Swap by swap: a minibinder on the helical face of a Priestia helix-turn-helix protein

The target is a helicase helix-turn-helix domain-containing protein from Priestia, and the binder is a 91-residue minibinder. The surface it covers is mostly helical. One end is greasy, with F124, A127, A165, F169 and L172. Next to that run the lysines K173 and K177, then a mixed patch of Q181, L182, V184, E185, V188 and R189. Loops carrying T179, P180, F191 and Y196 fill in the edges, with E207 and Y208 close by. Everything said here about structure or binding was computed, and none of it was measured.

Target sequence: MNSLHIVMLFCLQRLKEERTIYGVYHLLKGKKSAQTIQDGQIYGLSFLFQSFPYLKKSSFDSMITTLVQREAIISKGEHVYQVTEKGHEYVQKWLTTNVLPSSLNGWQYANVTYPFWKRLLVLFQTASNLVYEEKKFVPVTRDEETLRWLKKFLVRNGQNRTELAHQLFQELKDILKETPQLNVEIFVRQFSGYQYAGETNVQIAKEYNIDEHYVHLCQLATVHFIIHMLKKQKDLYKLLQGLLTDFNVVLPLTSSAKATYELMKRNKSFEDIMRIRRLKKSTIEDHLAEIALFVDDFSLSDYVTNDEQEEIKRVYLKLNTNKLKPIKDEVSSSITYFQIRLVLAHLTKERRVTWS

Starting binder sequence: MSKSFKKFVKAFPKELSEEISSSDDDKKPKTLFDAYEKLKDDKKTIEKIAERLVKKFGFSKEIFEKLKKELEESPKSFFIFLYLFLHFGIF

Predicted starting complex, target first:
Amino acid sequence: MNSLHIVMLFCLQRLKEERTIYGVYHLLKGKKSAQTIQDGQIYGLSFLFQSFPYLKKSSFDSMITTLVQREAIISKGEHVYQVTEKGHEYVQKWLTTNVLPSSLNGWQYANVTYPFWKRLLVLFQTASNLVYEEKKFVPVTRDEETLRWLKKFLVRNGQNRTELAHQLFQELKDILKETPQLNVEIFVRQFSGYQYAGETNVQIAKEYNIDEHYVHLCQLATVHFIIHMLKKQKDLYKLLQGLLTDFNVVLPLTSSAKATYELMKRNKSFEDIMRIRRLKKSTIEDHLAEIALFVDDFSLSDYVTNDEQEEIKRVYLKLNTNKLKPIKDEVSSSITYFQIRLVLAHLTKERRVTWS
Amino acid sequence: MSKSFKKFVKAFPKELSEEISSSDDDKKPKTLFDAYEKLKDDKKTIEKIAERLVKKFGFSKEIFEKLKKELEESPKSFFIFLYLFLHFGIF
Repeated sequence: MNSLHIVMLFCLQRLKEERTIYGVYHLLKGKKSAQTIQDGQIYGLSFLFQSFPYLKKSSFDSMITTLVQREAIISKGEHVYQVTEKGHEYVQKWLTTNVLPSSLNGWQYANVTYPFWKRLLVLFQTASNLVYEEKKFVPVTRDEETLRWLKKFLVRNGQNRTELAHQLFQELKDILKETPQLNVEIFVRQFSGYQYAGETNVQIAKEYNIDEHYVHLCQLATVHFIIHMLKKQKDLYKLLQGLLTDFNVVLPLTSSAKATYELMKRNKSFEDIMRIRRLKKSTIEDHLAEIALFVDDFSLSDYVTNDEQEEIKRVYLKLNTNKLKPIKDEVSSSITYFQIRLVLAHLTKERRVTWS
Repeated sequence: MSKSFKKFVKAFPKELSEEISSSDDDKKPKTLFDAYEKLKDDKKTIEKIAERLVKKFGFSKEIFEKLKKELEESPKSFFIFLYLFLHFGIF
């Protein structure tokens, strides 16, 4: 078993048999669906959103088979699995000798993580080659959007090759001082430069006697930490800020939910939003549930009376479930699924998502 | 220049192994992370090893003074500088 098996067990522990295994796959892969996003937040798994975008379904299925063979999970039917006592012990034993990175924030940074990461890798490679006056090198990425960005960036910032390289070096040094030391080494080994190729995750993993998924997870956490610092410290790291300026990292809503939210800020009623957006009631309700998860100024009272909120909360705590149907069956018949979704979103909004 | 820097980085744990002659092979530092964990409270030993390696690989006194400046800030700052400066081959 490797660290990705442990991450999968962790996800299943938090799901508590209330969702199928495919929810874990979609979360880790980064499927931007209302179900995946909402479940990620409700179950405290949003920090792992899109953490393994390279994960193939066949590889995922093989890992589930391994977990079953190791008796770490057992099938409960309908693609639902229960983590066994042995499965819990595997996770606890792994955590006695290993540290999972704490700066992961997958959903918050879902739209920026991998574009930013590619920009950083190719900028470092380019800065290194330019200092040595080498213009004929194979870029680490073939992504045309990234390469177009790089050309524009160098026009603005690359007039003095030595100064560009010094500034990039200094800014990376200052940011990485705030990260765990093992993560520094794992992160910097991936960089390519003049006459050398960055190490692969397999090569790095072998050096530290860890698995390549753990290497990736540490690198991802460092990227998320850098993005966090760039948001927090707008007046610092001016060169690195340039890698992020064309992205919106403040409000992690889907495009459709964001459009609904903008109309809400202009004081449009629910009915007005339906007409303007030309969308069904259920679609606008999905947007409101998403907004309720991530927006601090969302007014729950506009949709759910205080008495209704207290009844839903009481049933939620009594049943200890995030399944909507059991809650719906026990609350007053006048309370809707939409109202239950909003209250659950509110109750889970402030959950800071970590491994603990 | 970059190849010499990589050799410097790889040699640091080996030089530490010679300073701690009583350890089992399984406990010998293999990576800069291992060296950091053993030396994060021992600036004197860090400086001693760095001086020997600067001399061994023929790096300038200016590079050694940069390493000393980072070490004065903290052992962590020294090791991060070592990765970025010596591993990437910039400068």

In this thread, residues numbered above 100 are the target's and those up to 91 are the binder's. At the start, the binder's last long helix (I80, F81, Y83, L84, F88) lay over the greasy end and the mixed patch. E70 and E73 faced the lysines, while F33 and Y36 covered Q181. Each round tested swaps on the parent sequence, meaning the best design up to that point.

1. F33M on helix 2 and F79Q on the last helix were tried together. For the binder in complex with the target, this double variant was predicted to be a strongly affinity-reducing change, so the parent sequence stayed. F33 had packed against Q181 and L182, with its backbone hydrogen-bonded to E185, while F79 only grazed Q181. Neither new residue could be placed reliably on the target. Losing the aromatic ring at 33 may have hurt, but the pair can't be separated.

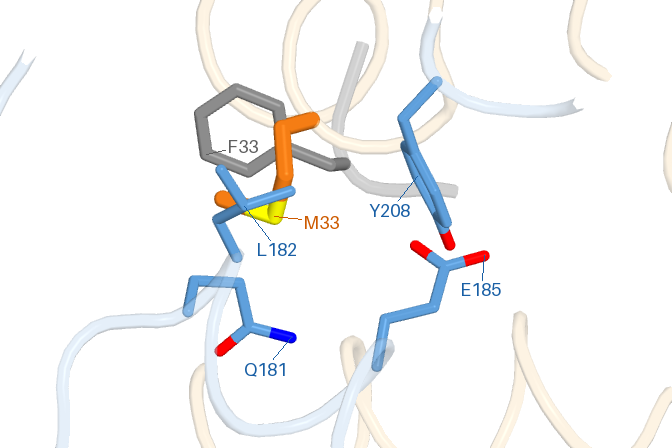
F33M, with the variant laid onto the earlier design's pose, near the target's Q181, L182, E185 and Y208; old side chain gray, new one orange, target residues blue. Each close-up shows one of several predicted models, with close polar atoms joined by dashes; the text counts only contacts that most of the models share.

2. E73N, on helix 4, came next. Once it was introduced, the modelled interaction between binder and target weakened greatly, and the swap was dropped. E73 had formed a salt bridge with the target's K177, and N73 had no dependable placement. Asparagine is both uncharged and shorter than glutamate, so it probably couldn't replace that contact.

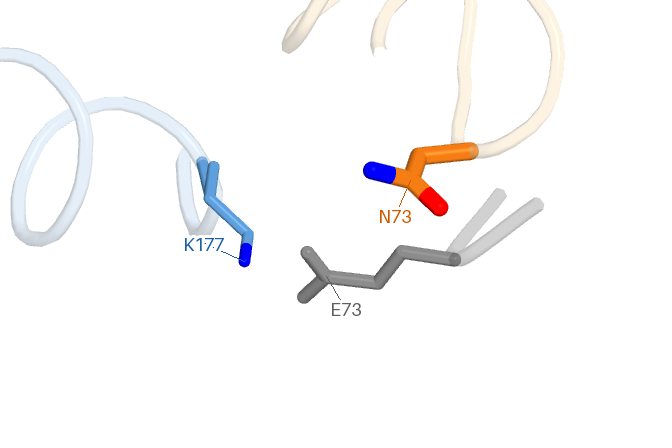
E73N beside the target's K177.

3. K76T, Y83W and H87K, all on the last helix, went in together. The sequence containing them was predicted to bind the target much more loosely, and the parent sequence was kept. K76 had packed on K177 and hydrogen-bonded to the backbone of T179, Y83 had packed on E185 and V188, and H87 had only brushed V188 and Y196. The variant's pose was too uncertain to trust. Threonine is shorter and uncharged, which may have cost the K76 contacts, but three swaps at once leave the blame open.

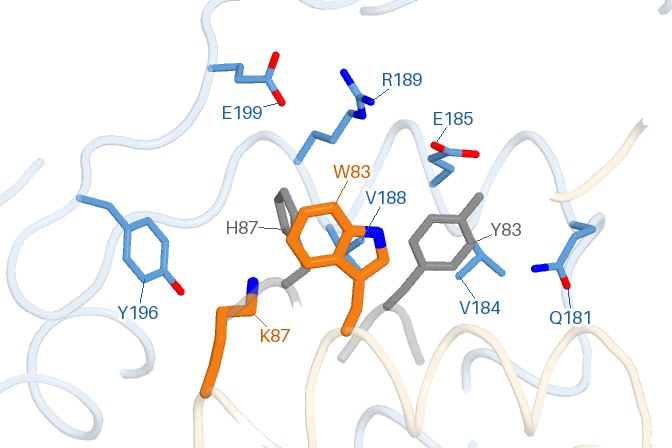
H87K and Y83W, with the variant laid onto the earlier design's pose, near the target's Q181, V184, E185, V188, R189, Y196 and E199.

4. K6L, on helix 1, was a single swap. It was predicted to render the binder far less potent at binding the target than the parent sequence, which stayed in place. K6 had packed on the target's Y196, and L6 gave no reliable pose. Leucine drops the lysine's charge, but one contact at the edge doesn't really explain so large a loss.

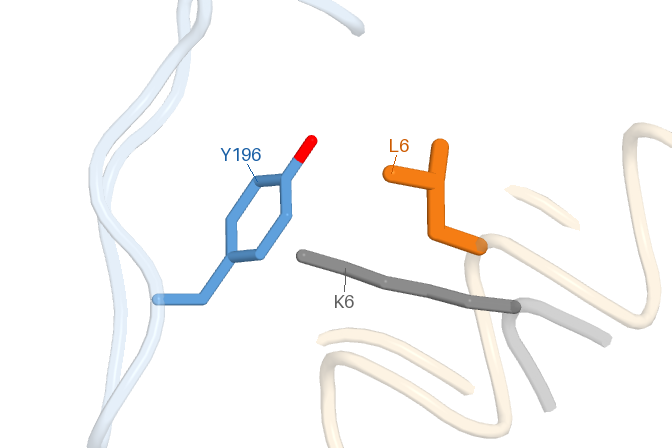
K6L beside the target's Y196.

5. G89L sat in the tail after the last helix. For the binder in complex with the target, it was predicted to be an affinity-reducing change, a plain one, and it was not carried forward. G89 had only light contact with Y132, and L89 found no steady partner on the target. My guess is that a bulky side chain was a poor fit where glycine had almost none.

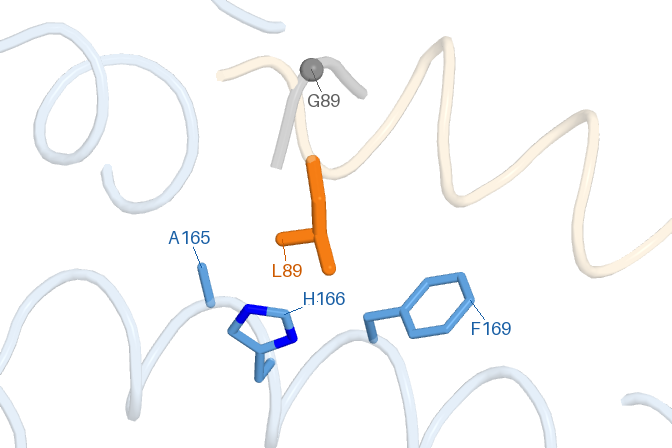
G89L, with the old binder laid onto the new pose, near the target's A165, H166 and F169.

6. K76W revisited helix 5 on its own. Once it was introduced, the interaction was predicted to weaken severely, so K76 stayed. That lysine had packed on K177 and hydrogen-bonded to the backbone of T179, whereas W76 could not be positioned with confidence. Tryptophan is much bulkier and has no positive charge, so it was probably a poor stand-in.

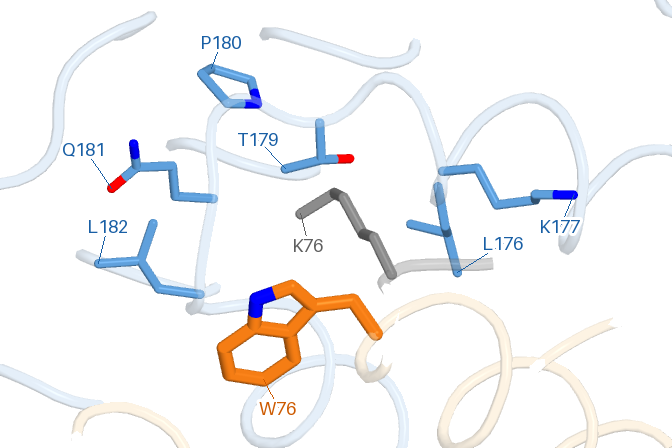
K76W among the target's L176, K177, T179, P180, Q181 and L182.

7. F33Y on helix 2 and I80V on the last helix were paired. The sequence containing both was predicted to bind the target much more tightly, and it became the new parent sequence. Both sites kept their contacts: Y33 on Q181 and L182 with its backbone bond to E185, and V80 on K173, L176, K177 and V184. Elsewhere, H87 gained hydrogen bonds to the backbones of V188 and F191, and F88 packed on L168. Both swaps are conservative, which fits the preserved contacts, but nothing shows which one helped.

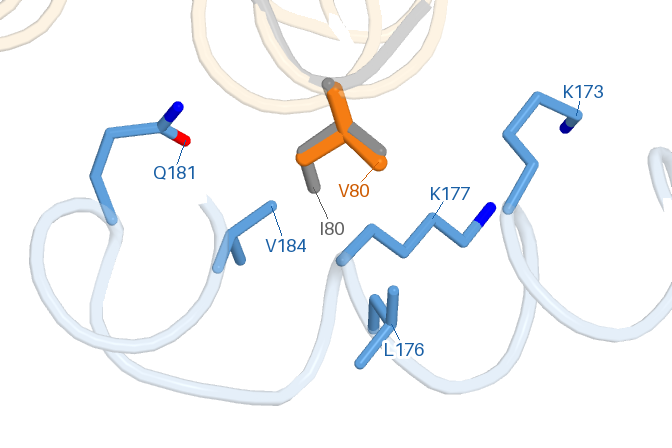
I80V among the target's K173, L176, K177, Q181 and V184.

8. F88A, near the end of the last helix, was tested alone. It was predicted to render the binder less potent than the parent sequence, so F88 stayed. F88 had packed on F124, A127, S128, A165, L168 and F169, while A88 kept only F124 and F169. The binder's F91 also came off F169. Alanine is probably too small to fill this greasy spot.

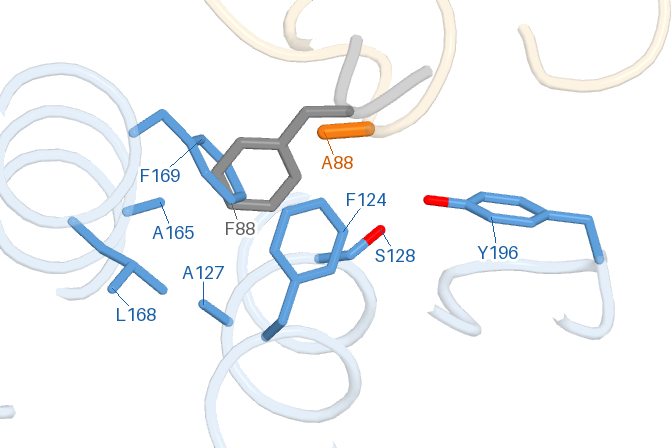
F88A among the target's F124, A127, S128, A165, L168, F169 and Y196.

9. F88L put a larger greasy residue at the same site. For the binder in complex with the target, it was still predicted to be an affinity-reducing change, and it was rejected. L88 packed on F124, S128 and F169, and its backbone bonded to S128, but contact with A127, A165 and L168 was gone. Y83 gained a hydrogen bond to E185 but lost its packing on R189, and I90 came away from H166. Leucine is greasy but lacks the flat ring, which may be why it covered less.

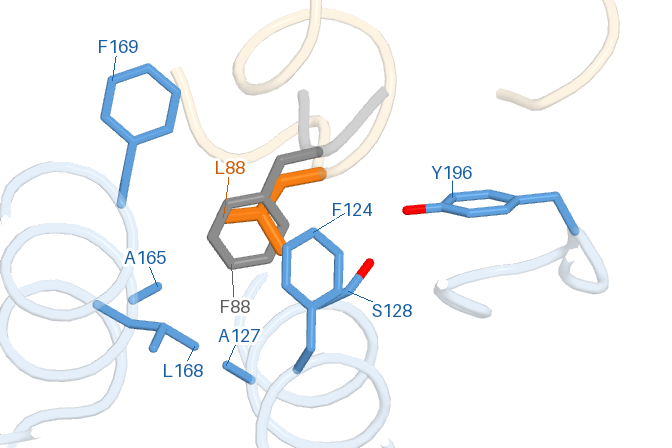
F88L among the target's F124, A127, S128, A165, L168, F169 and Y196.

10. F88L and G89L were then combined. Once both were introduced, the interaction was predicted to weaken, and the parent sequence held. L88 kept only F124 and F169. L89 kept the backbone bond to Y132 and packed on Y132 and Y196, so it did gain contact. Against that, T31 lost E207, and H87 lost F124 and its bond to the backbone of V188. The extra grease at 89 apparently didn't make up for the losses around it.

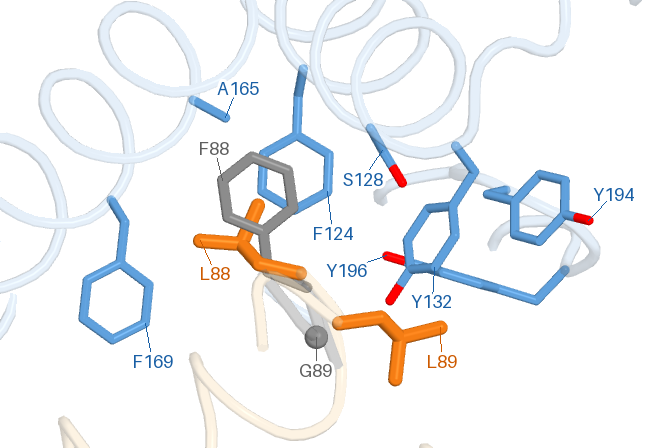
F88L and G89L near the target's F124, S128, Y132, A165, F169, Y194 and Y196.

11. L32F, on helix 2, was next. The sequence containing it was predicted to bind the target much more loosely, and L32 was retained. Residue 32 only grazed E185 before and after. E73 gained a salt bridge with K173, K76 packed on P180 and F79 on E185, while V80 lost K177 and V184 and F81 lost K173. The larger ring may have disturbed its surroundings, but these contacts don't account for the size of the drop.

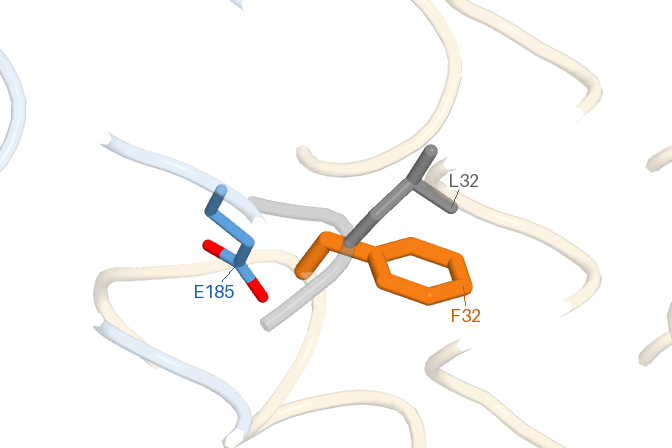
L32F beside the target's E185.

12. E73Q on helix 4, Y83L on the last helix and F91S in the tail came as a set. They were predicted to render the binder more potent than the parent sequence, and all three were carried forward. Q73 replaced the salt bridge to K177 with a hydrogen bond. L83 packed on V184, E185 and V188, giving up Y83's contacts with R189. S91 kept F169, lost its packing on H166 and gained a backbone bond to H166, while I90 lost H166. Glutamine is longer than the asparagine tried earlier, which may be why it still reached K177. The gain can't be assigned to any one swap.

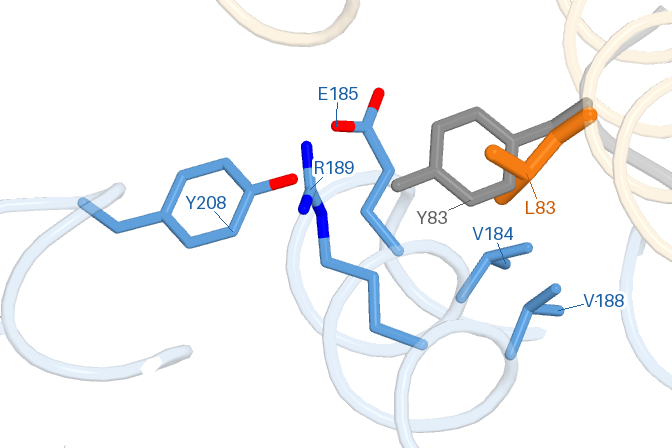
Y83L among the target's V184, E185, V188, R189 and Y208.

13. H87K returned, this time alone. For the binder in complex with the target, it was predicted to be an affinity-enhancing change, and it joined the parent sequence. H87 had packed on V188, F191 and Y196, with a hydrogen bond to the backbone of V188. K87 packed on F124, V188, R189, F191 and Y196, and its side chain bonded to the backbones of R189 and F191. The residue's own backbone bond to Y196 remained. T31 lost E207, and L83 lost V184 and V188. Lysine's longer, charged side chain plausibly suits those backbone partners.

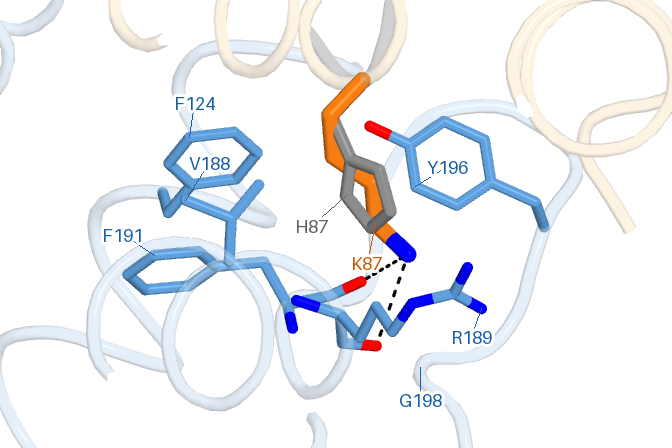
H87K among the target's F124, V188, R189, F191, Y196 and G198.

14. K6R on helix 1 and L84Y on the last helix were tried together. Once they were introduced, the interaction was predicted to weaken drastically, and neither was kept. K6 by now only skimmed E199, while L84 packed on F169, L172 and K173. Neither replacement had a trustworthy position. Tyrosine's added bulk and polar hydroxyl may have suited that greasy spot poorly, though K6R can't be cleared.

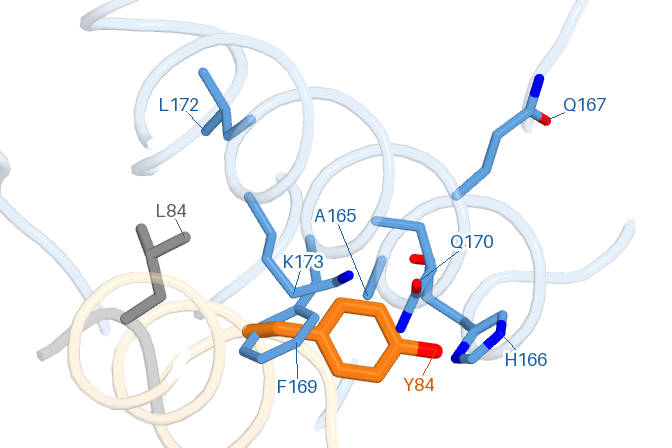
L84Y, with the variant laid onto the earlier design's pose, near the target's A165, H166, Q167, F169, Q170, L172 and K173.

15. S2V near the start of the chain, L32K on helix 2 and S77Q on the last helix formed another set. The sequence containing them was predicted to bind the target far more loosely, and the parent sequence stood. S2 had packed on Y196, while L32 and S77 barely met E185 and K177. None of the new residues could be placed with confidence. Such slight contacts don't explain so large a loss, and the three can't be told apart.

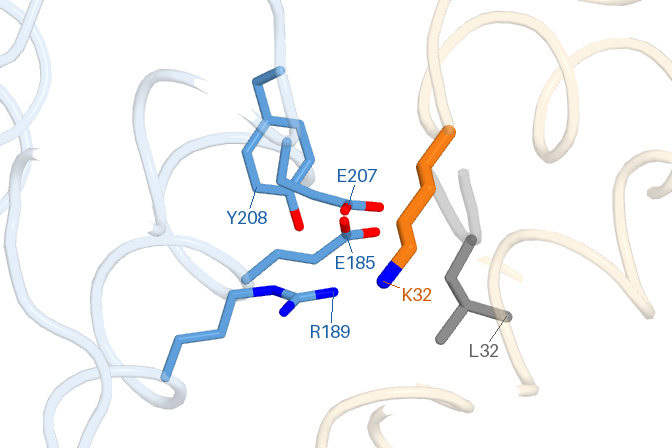
L32K near the target's E185, R189, E207 and Y208.

The overall best was therefore the parent sequence after H87K. It carried F33Y, E73Q, I80V, Y83L, H87K and F91S, and was predicted to bind far better than the starting design.

Final binder sequence: MSKSFKKFVKAFPKELSEEISSSDDDKKPKTLYDAYEKLKDDKKTIEKIAERLVKKFGFSKEIFEKLKKELEQSPKSFFVFLLLFLKFGIS

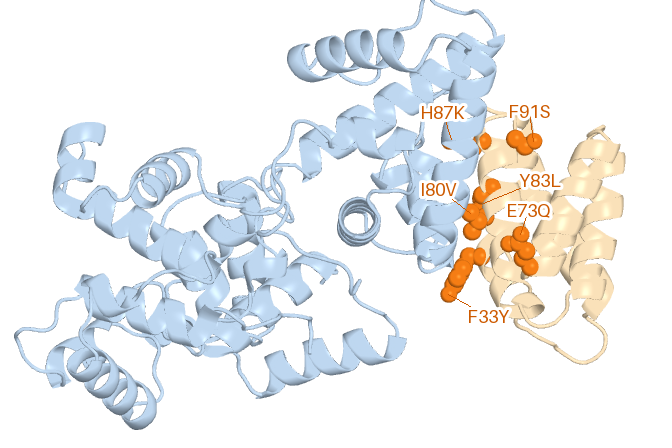
The whole final complex, target pale blue and binder pale orange, with the side chains that differ from the start as orange spheres.

So what does this target want from a binder? The predictions favor a greasy last helix: F88 over F124, A127, A165 and F169, where both alanine and leucine did worse, and L84 over F169 and L172. Valine at 80 and leucine at 83 fit the winning combinations. At 33, an aromatic residue over Q181 and L182 looks safest, though methionine was only tried alongside another swap.

Facing the target's lysines, the predictions favor E70 for its salt bridge with K173, and a side chain at 73 long enough to reach K177. Glutamine did that within a winning set, and asparagine failed alone. Lysine suits 76, where it meets K177 and the backbone of T179, and also 87, where it reaches the backbones of R189 and F191.

What to avoid is a small or non-aromatic residue at 88, tryptophan at 76, leucine at 6 or 89, and phenylalanine at 32. The warnings against tyrosine at 84 and lysine at 32 are weaker, since each was tested only in company. Positions 6 and 32 also remain puzzling, because they touch the target so little.